# Shaping a nanobody against MinC

How does a binder grip a surface that mixes greasy side chains, charges and exposed backbone? Hydrophobic groups need a close fit, while polar groups need partners to replace the water they give up. This site on MinC, a probable septum site-determining protein from Hyphomicrobiales, poses both problems to a 125-residue nanobody.

Target sequence: MKMTEVLPNRKAVRLRGRSFLALVLSPELPFRDWLAQLDDLARRSTGFFLGRPIVLDVAGLPITREQLAELLSELNKRNVRVMGIEGALPSILGPGMPPEMRGGRNAADIEMPDETSAAPTKPGSAPQAAPAGARLVPPPVTPSLLIETPVRSGQSIIFPEGDVTVLGHVASGSEVIAGGSIHVYGALRGRALAGSAGNANARIFCRKLEAELIAIDGLYKTAEDLDPKTLGQPVHIWLDDTVLKTVLLSN

Starting nanobody: QVQLVESGGGSVQAGGSLRLSCAASGRTSSNDTMAWFRQAPGKERENVAVINTVFRYTYYAESVKGRFTISRDNAKNTVYLQMNSLKPEDTAVYYCAAPKIKRIIPYSPEGYDYWGQGTQVTVSS

Structure prediction before any mutation:
């Protein structure tokens, strides 16, 4: 039996809006030195990050169109996928470059439209006005992100700038990725990747080790690699040369 | 210790296909990262493809993207390289490699500790 269609053609193009989290890469001059640092990080640990969509933030850089084009070419050779550029004056954007991006929000400010996202608590990472009375050489500021709710399955916390502290559980099927140390005041059941910006001195702490994966500076263990004596226990994890060490926390 | 044994090399005309295999034995039943490298006469050894089953990641050198496919059969502890649309430039000794230490992405040969003996692939015009 044949059916005769009255309108055989439908609209060929549909438009839908989606929100995605992207990592922001902030290059520094001179680009040669910055690219060498990026190469070192990619060789050790940051390849996981660089496989994700990247927004290139060039705000405040005094560069020409030619310098930006060269930087984009060098990133492309490194398989870094730049999806957009922030902070570029229109005069330095050229044909064939990724589109200008505006209005991006920090990950802590973004609520997922799906019901699966937990609203992150207000991060304590916003810089406070420093007191004028600091006279000594100030110590380097290490950024810290505080998550006051559990990290649920399907969620990712990504904070390459520094440490992440979770005041709850990290569920199976979720992940926490930090440039610094990770502290889980609860059960770590998902994946924890510390030191992901090349910091071999980063550590992982949790109240109950049930992790699918732990990693520091690109060296990892999966659940089957974990010492059975440490499962379900409060632990401290660090990298000794190329070996992930796990020690029971006392007190 | 890990032993890696390549097979499936041979001679083929340009445009043809070959499938290389790398059987791993020794250590644990599973190596998370496996790679293929190749070395043409007078050239340095270069990365061709990498697979990591934990992160479900694959990498291909630009020269082989779209033509080569790396895959893994974890039950057989075997990694494959399906090479299609072969060109004379693909002529080389192909090596299978694995790292001793679980690392997310070792691209360079220095990140790999175990190597197979190599299998010759020759592509005639």

All structures and binding effects here are computed predictions, and none has been measured. Residues are numbered sequentially along each chain, without an antibody numbering scheme.

In the starting model, the nanobody's CDR1 and CDR2 loops meet target strand residues around Y220, while CDR3 runs along target G218, L219 and Y220. Each round makes mutations in the template, meaning the best design so far, and compares the variant with it.

## Round 1: D32F and N52L

Which binds MinC more tightly, the D32F/N52L variant or the template?

Prediction: The template, by a wide margin, so it stays.

Binder D32 in CDR1 hydrogen-bonds to target Y220 and rests against it, while N52 in CDR2 grazes the same tyrosine. The variant has no reliably placed complex. Neither new side chain can hydrogen-bond, so Y220 may be losing a polar partner, though the two mutations cannot be judged separately.

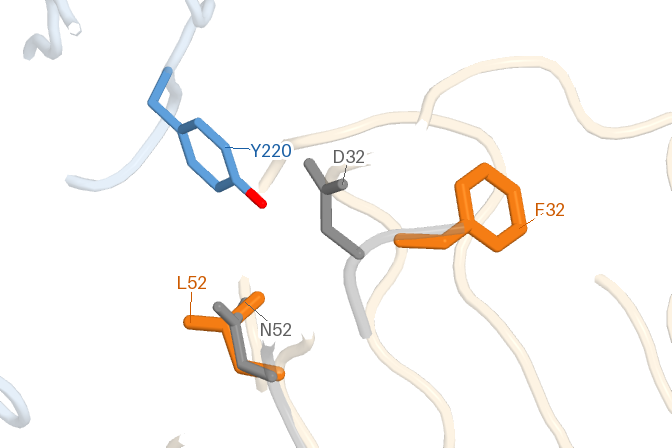
D32F and N52L, overlaid on the earlier pose near target Y220, with old side chains gray, new ones orange and target residues blue. These views use one predicted model apiece and draw its polar contacts as dashes; only those that persist from model to model count as bonds in the text.

## Round 2: R103P and I105L

Is R103P with I105L a gain, a loss or neutral for binding?

Prediction: A large loss. Both mutations are dropped.

In the template's CDR3, R103 lies against target L219 and I105 against target G47. After the change, the binding position is uncertain. Proline restricts the backbone and could distort a stretch that hydrogen-bonds to MinC on either side of position 103, but the leucine may also contribute.

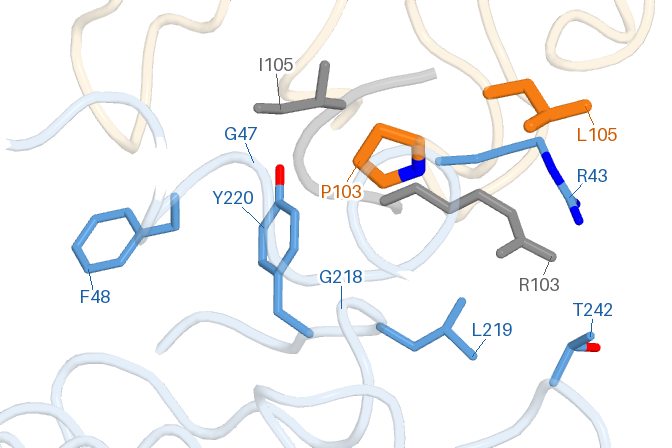
R103P and I105L, overlaid on the earlier pose near target G47, G218, L219 and Y220.

## Round 3: F55I and Y59K

Does the F55I/Y59K variant hold onto MinC as well as the template?

Prediction: No, it holds on less well, and the template stands.

Binder F55 in CDR2 covers a patch made of target R191, L193, L213 and Y220, whereas Y59 only brushes target N79. The variant cannot be placed with confidence. The smaller, branched isoleucine may cover that patch poorly, although an effect of the added lysine cannot be excluded.

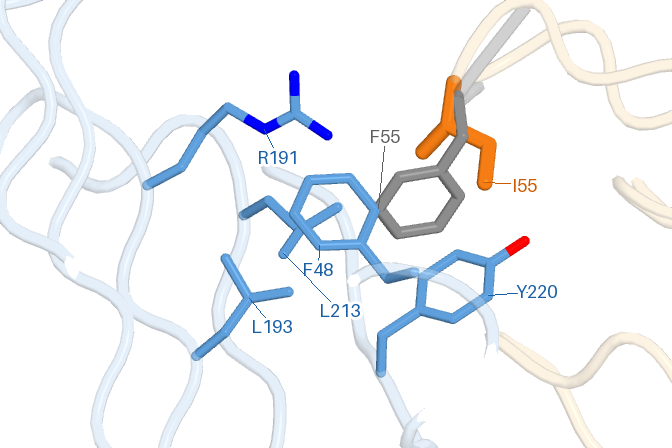
F55I, overlaid on the earlier pose among target R191, L193, L213 and Y220.

## Round 4: I101R and K102R

Are I101R and K102R likely to reinforce the interaction?

Prediction: No, they likely undermine it severely. Neither is kept.

In CDR3, I101 sits against target L219 and T242. K102 forms a backbone-to-backbone hydrogen bond with target Y220, lies along that residue and makes a salt bridge with target D225. No dependable pose emerges with the arginines. One puts charge at a hydrophobic contact and the other keeps the charge but alters its shape, so either could be responsible.

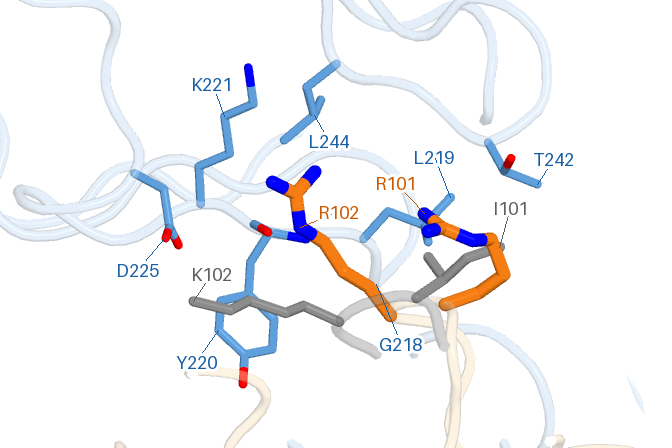
I101R and K102R, overlaid on the earlier pose near target L219, Y220, D225 and T242.

## Round 5: I105M and Y107T

What is the verdict on I105M with Y107T?

Prediction: Favourable, with improved binding. This variant becomes the template.

At CDR3 position 105, isoleucine's contact with target G47 gives way to a light touch of methionine on target T46. Position 107 has no lasting contact as either tyrosine or threonine. Elsewhere, binder K102 gains a hydrogen bond to target T222. The pair may let the loop settle better, but neither mutation can claim the credit alone.

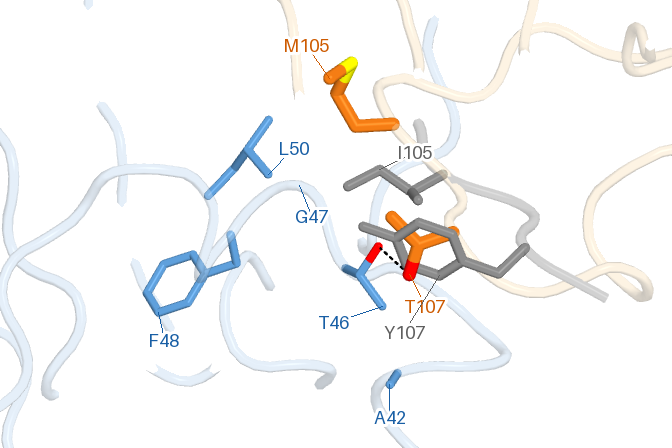
I105M and Y107T near target T46, G47 and L50.

## Round 6: N52D and I104V

True or false: the N52D/I104V variant outperforms the template in binding.

Prediction: False, it falls far short and is discarded.

Binder N52 skims target Y220. In CDR3, I104 hydrogen-bonds through its backbone to that of target G218 and nestles against G218 and Y220. The variant's pose is too uncertain to read. Valine shortens a packing side chain, and aspartate adds negative charge near a tyrosine already partnered by binder D32. Both are plausible costs.

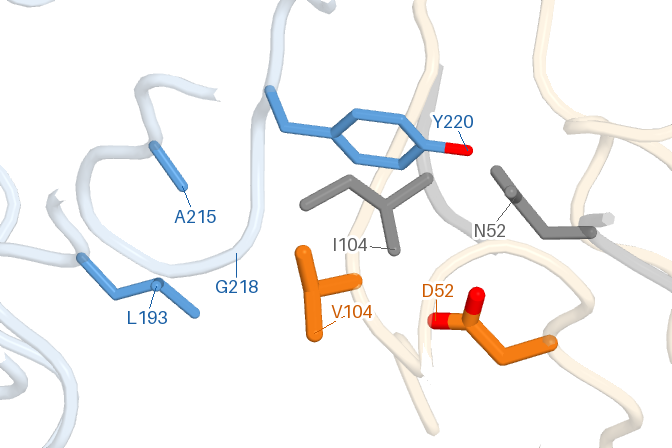
N52D and I104V near target L193, G218 and Y220.

## Round 7: R56G and T107Y

Between the R56G/T107Y variant and the template, which binds more tightly?

Prediction: The template does, by far, and it remains in place.

Neither R56 in CDR2 nor T107 in CDR3 touches MinC consistently, yet the variant has no trustworthy pose. Contacts do not explain this. Glycine could loosen CDR2, or restoring the tyrosine could undo part of round 5.

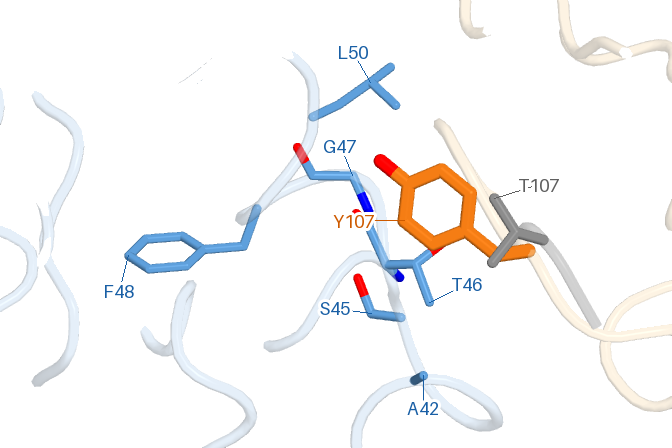
T107Y, overlaid on the earlier pose near target T46, G47 and L50.

## Round 8: Y57F and S108R

Do Y57F and S108R amount to a gain, a loss or no change?

Prediction: A loss of binding. The template is retained.

CDR2 position 57 makes no stable contact with either ring. In CDR3, S108 lightly touches target R43, while R108 has no steady partner and the nanobody adopts a different pose. Repulsion between the two arginines is a possible cause, but it is not isolated from the loss of the tyrosine's hydroxyl.

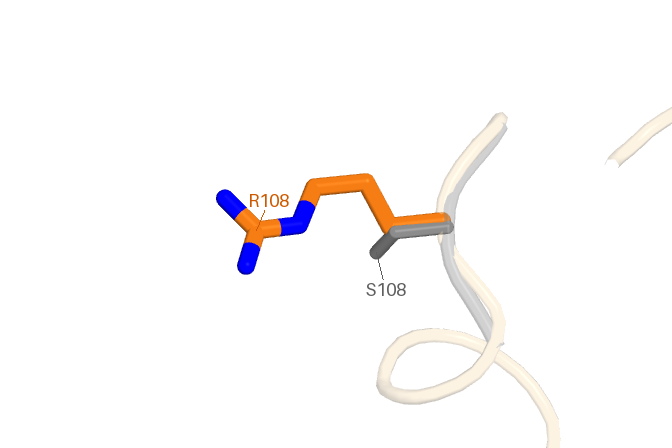
S108R, with the old binder overlaid on the new pose and no target residue close enough to draw.

## Round 9: F55M

With F55M, does the nanobody keep its hold on MinC?

Prediction: Yes, about as well as before. With no clear gain, F55 stays.

In this template, F55 contacts target L193, L213 and Y220. Methionine keeps both leucines and trades Y220 for R191, while the pose shifts and binder V54 loses its own contact with Y220. A long, flexible hydrophobic chain apparently substitutes for the ring, which suggests that covering the leucines matters more than being aromatic.

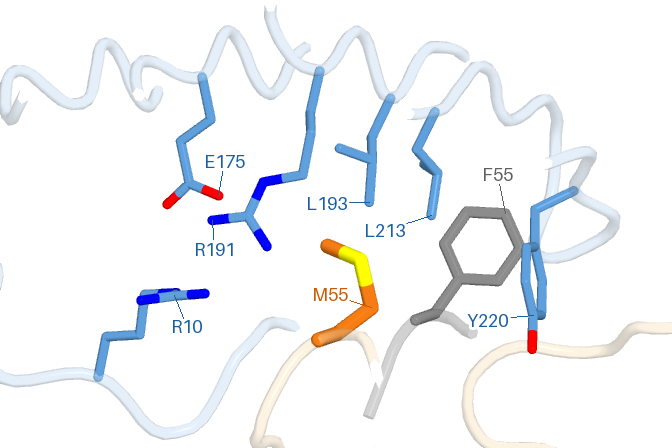
F55M among target R191, L193, L213 and Y220.

## Round 10: G111Y

Is G111Y likely to strengthen the interaction?

Prediction: Yes, likely so. The mutation joins the template.

G111 in CDR3 has no regular contact, and the tyrosine just reaches target R43. The pose shifts, bringing binder Y57 against target L50 and removing the hydrogen bond from binder K102 to target T222. Aromatic rings can pair well with arginine, but this touch is so light that the benefit may come from the repositioning.

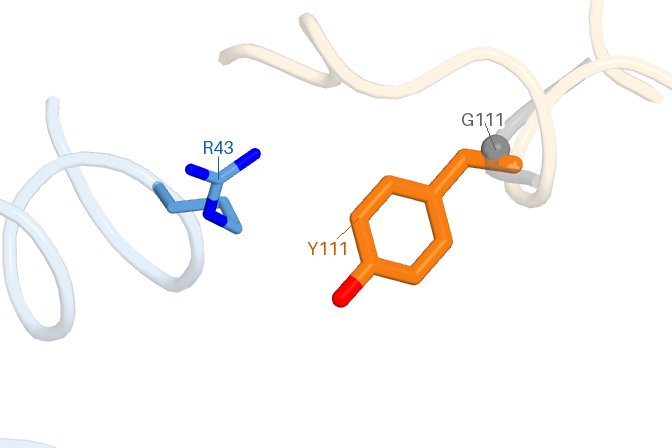
G111Y near target R43, with the old binder overlaid on the new pose.

## Round 11: Y57I

How should Y57I be judged?

Prediction: Favourably, as binding improves. I57 is carried forward.

Both tyrosine and isoleucine at this CDR2 position rest on target L50. A compact aliphatic side chain may fit the leucine better, though the contact itself persists and does not establish the cause. The gain comes despite the loss of a hydrogen bond that binder N52 makes to target Y220 in the preceding template.

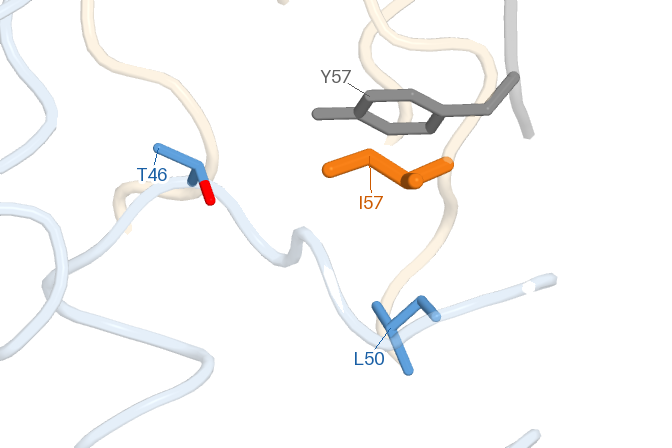
Y57I beside target T46 and L50.

## Round 12: I104V

True or false: I104V alone yields a better binder than the template.

Prediction: False, it underperforms, so I104 is kept.

Binder I104 now touches target T46, G218 and Y220. Valine preserves the backbone hydrogen bond and packing with G218 but no longer reaches the other two. Isoleucine's extra carbon seems to fill useful space, which may also account for part of the loss in round 6.

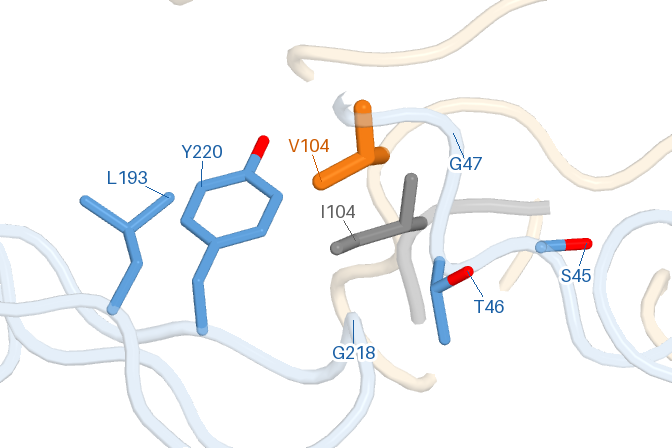
I104V among target T46, G218 and Y220.

## Round 13: R103Q

Which is the tighter binder, the R103Q variant or the template?

Prediction: The template, by a long way. R103 stays.

Glutamine lies against target L219 just as arginine does, and binder M105 even gains packing against target T46. The contacts therefore do not account for the drop. Arginine's charge or length may support the loop or attract the target over a longer range.

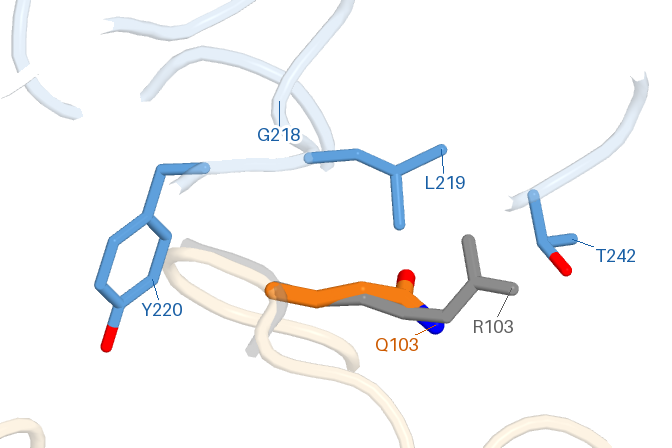
R103Q near target G218, L219, Y220 and T242.

## Round 14: K102Y

Does K102Y count as a gain, a loss or neutral?

Prediction: A large loss of binding, and the mutation is set aside.

Binder K102 supplies a backbone hydrogen bond to target Y220, a salt bridge to target D225 and packing against both. Tyrosine retains none of these, touching only target G218 in a different pose. An uncharged ring cannot replace the salt bridge, and its bulk may push the CDR3 backbone out of alignment.

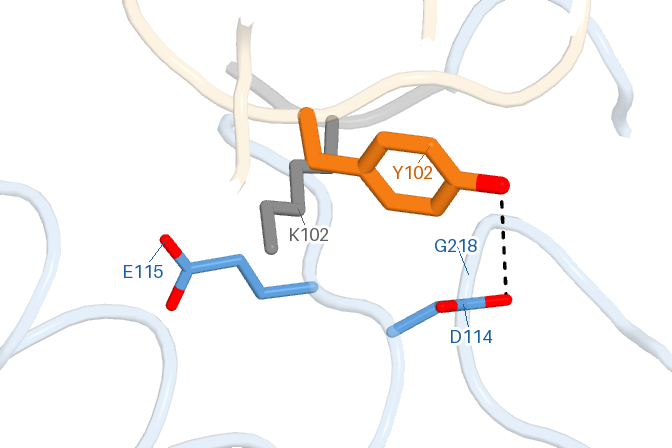
K102Y near target D114, E115 and G218, with the old binder overlaid on the new pose.

## Round 15: N31I and T53W

Does the N31I/T53W variant grip MinC as well as the template does?

Prediction: Yes, and even better. It becomes the new template.

Position 31 in CDR1 and position 53 in CDR2 make no sustained target contact before or after, so contacts offer no explanation. The larger hydrophobic side chains might brace the loops that present binder D32, V54 and F55. Their individual contributions are unknown.

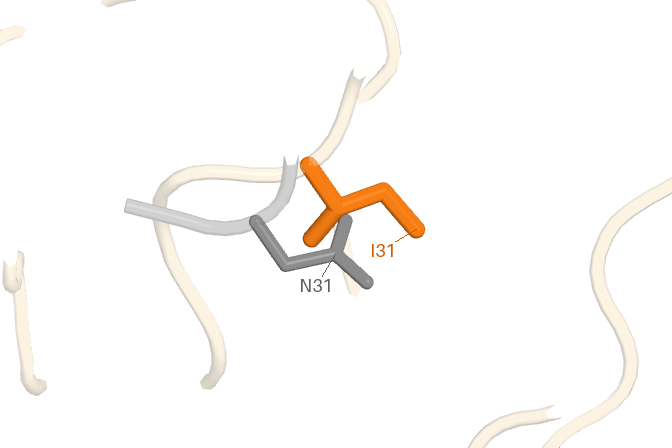
N31I, with no target residue close enough to draw.

## Round 16: S108E and Y112F

Are S108E and Y112F likely to reinforce binding?

Prediction: No, they likely leave it much as it is. The template is unchanged.

Neither CDR3 position engages MinC steadily in either version. Glutamate could in principle pair with nearby target R43, but no persistent salt bridge appears. A complementary charge in the neighbourhood is apparently not enough, at least alongside Y112F.

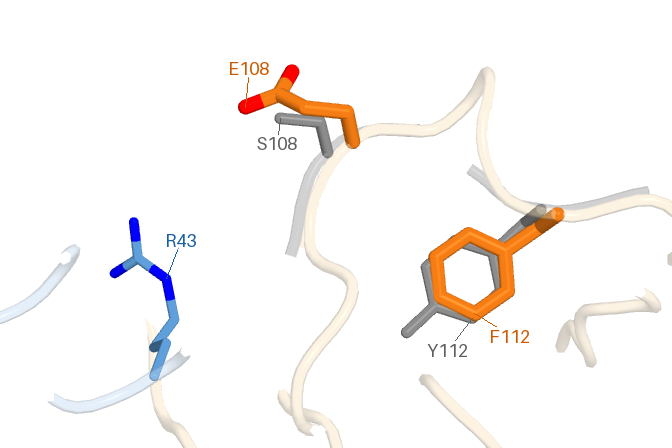
S108E and Y112F near target R43.

## Round 17: F55V and K102R

What is the verdict on F55V with K102R?

Prediction: Strongly unfavourable, with much weaker binding. Neither is adopted.

Valine at binder position 55 keeps contact with target Y220 but gives up L193 and L213. Arginine at 102 still touches Y220 and forms the salt bridge with target D225, yet the backbone hydrogen bond disappears and the pose is different. Either loss could matter, and keeping the charge pair does not rescue the combination.

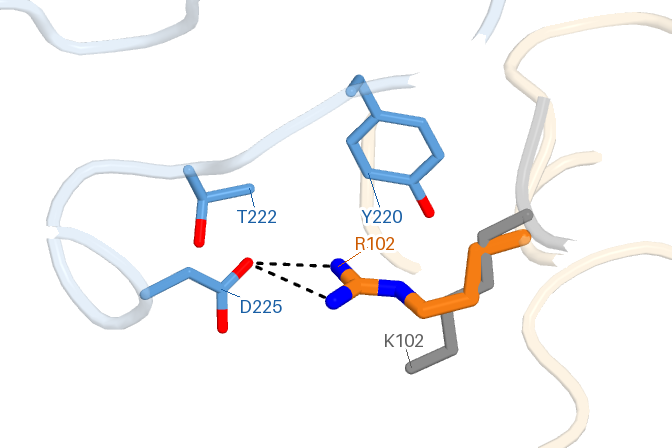
K102R near target Y220, T222 and D225, with the old binder overlaid on the new pose.

## The resulting design

The best design is the template from round 15, carrying N31I, T53W, Y57I, I105M, Y107T and G111Y. It is predicted to bind far better than the starting nanobody, with a confidently modelled interface.

Final nanobody: QVQLVESGGGSVQAGGSLRLSCAASGRTSSIDTMAWFRQAPGKERENVAVINWVFRITYYAESVKGRFTISRDNAKNTVYLQMNSLKPEDTAVYYCAAPKIKRIMPTSPEYYDYWGQGTQVTVSS

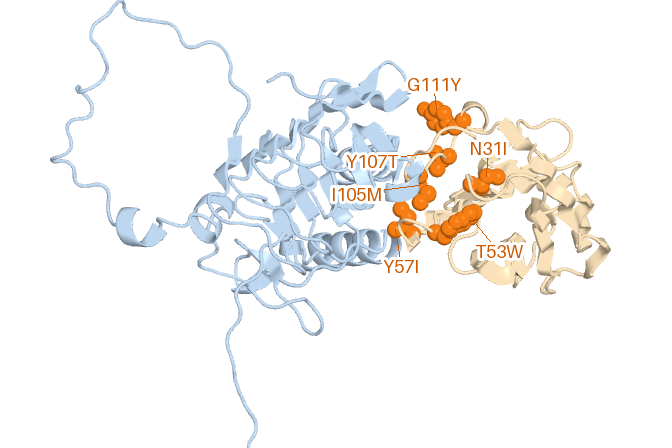
The whole final complex, with MinC pale blue, the nanobody pale orange and side chains that differ from the start as orange spheres.

## What MinC wants from a binder

The predictions favour an interface centred on target Y220. In the final model, binder D32 and N52 both hydrogen-bond to it, while CDR3 pairs its backbone with Y220 through K102 and with target G218 through I104. That stretch does best with lysine at 102 for target D225, arginine at 103 against target L219, and isoleucine at 104. Binder I101 and V54 add packing against target T242 and T222, respectively.

Target L193 and L213 appear to want a large hydrophobic side chain at binder position 55, with phenylalanine and methionine about equal. Isoleucine is favoured at 57, which meets target T46 in the final model. Tyrosine at 111 and the pairs I31/W53 and M105/T107 also improve predicted binding, with little direct contact.

The predictions argue most clearly against tyrosine at 102, glutamine at 103 and valine at 104, each tested alone. Paired mutations give more tentative warnings against hydrophobic replacements at 32 and 52, branched residues at 55, proline at 103, glycine at 56, and arginine at 101, 102 or 108. Overall, they favour preserving the core contacts and seeking gains in the loop positions around them.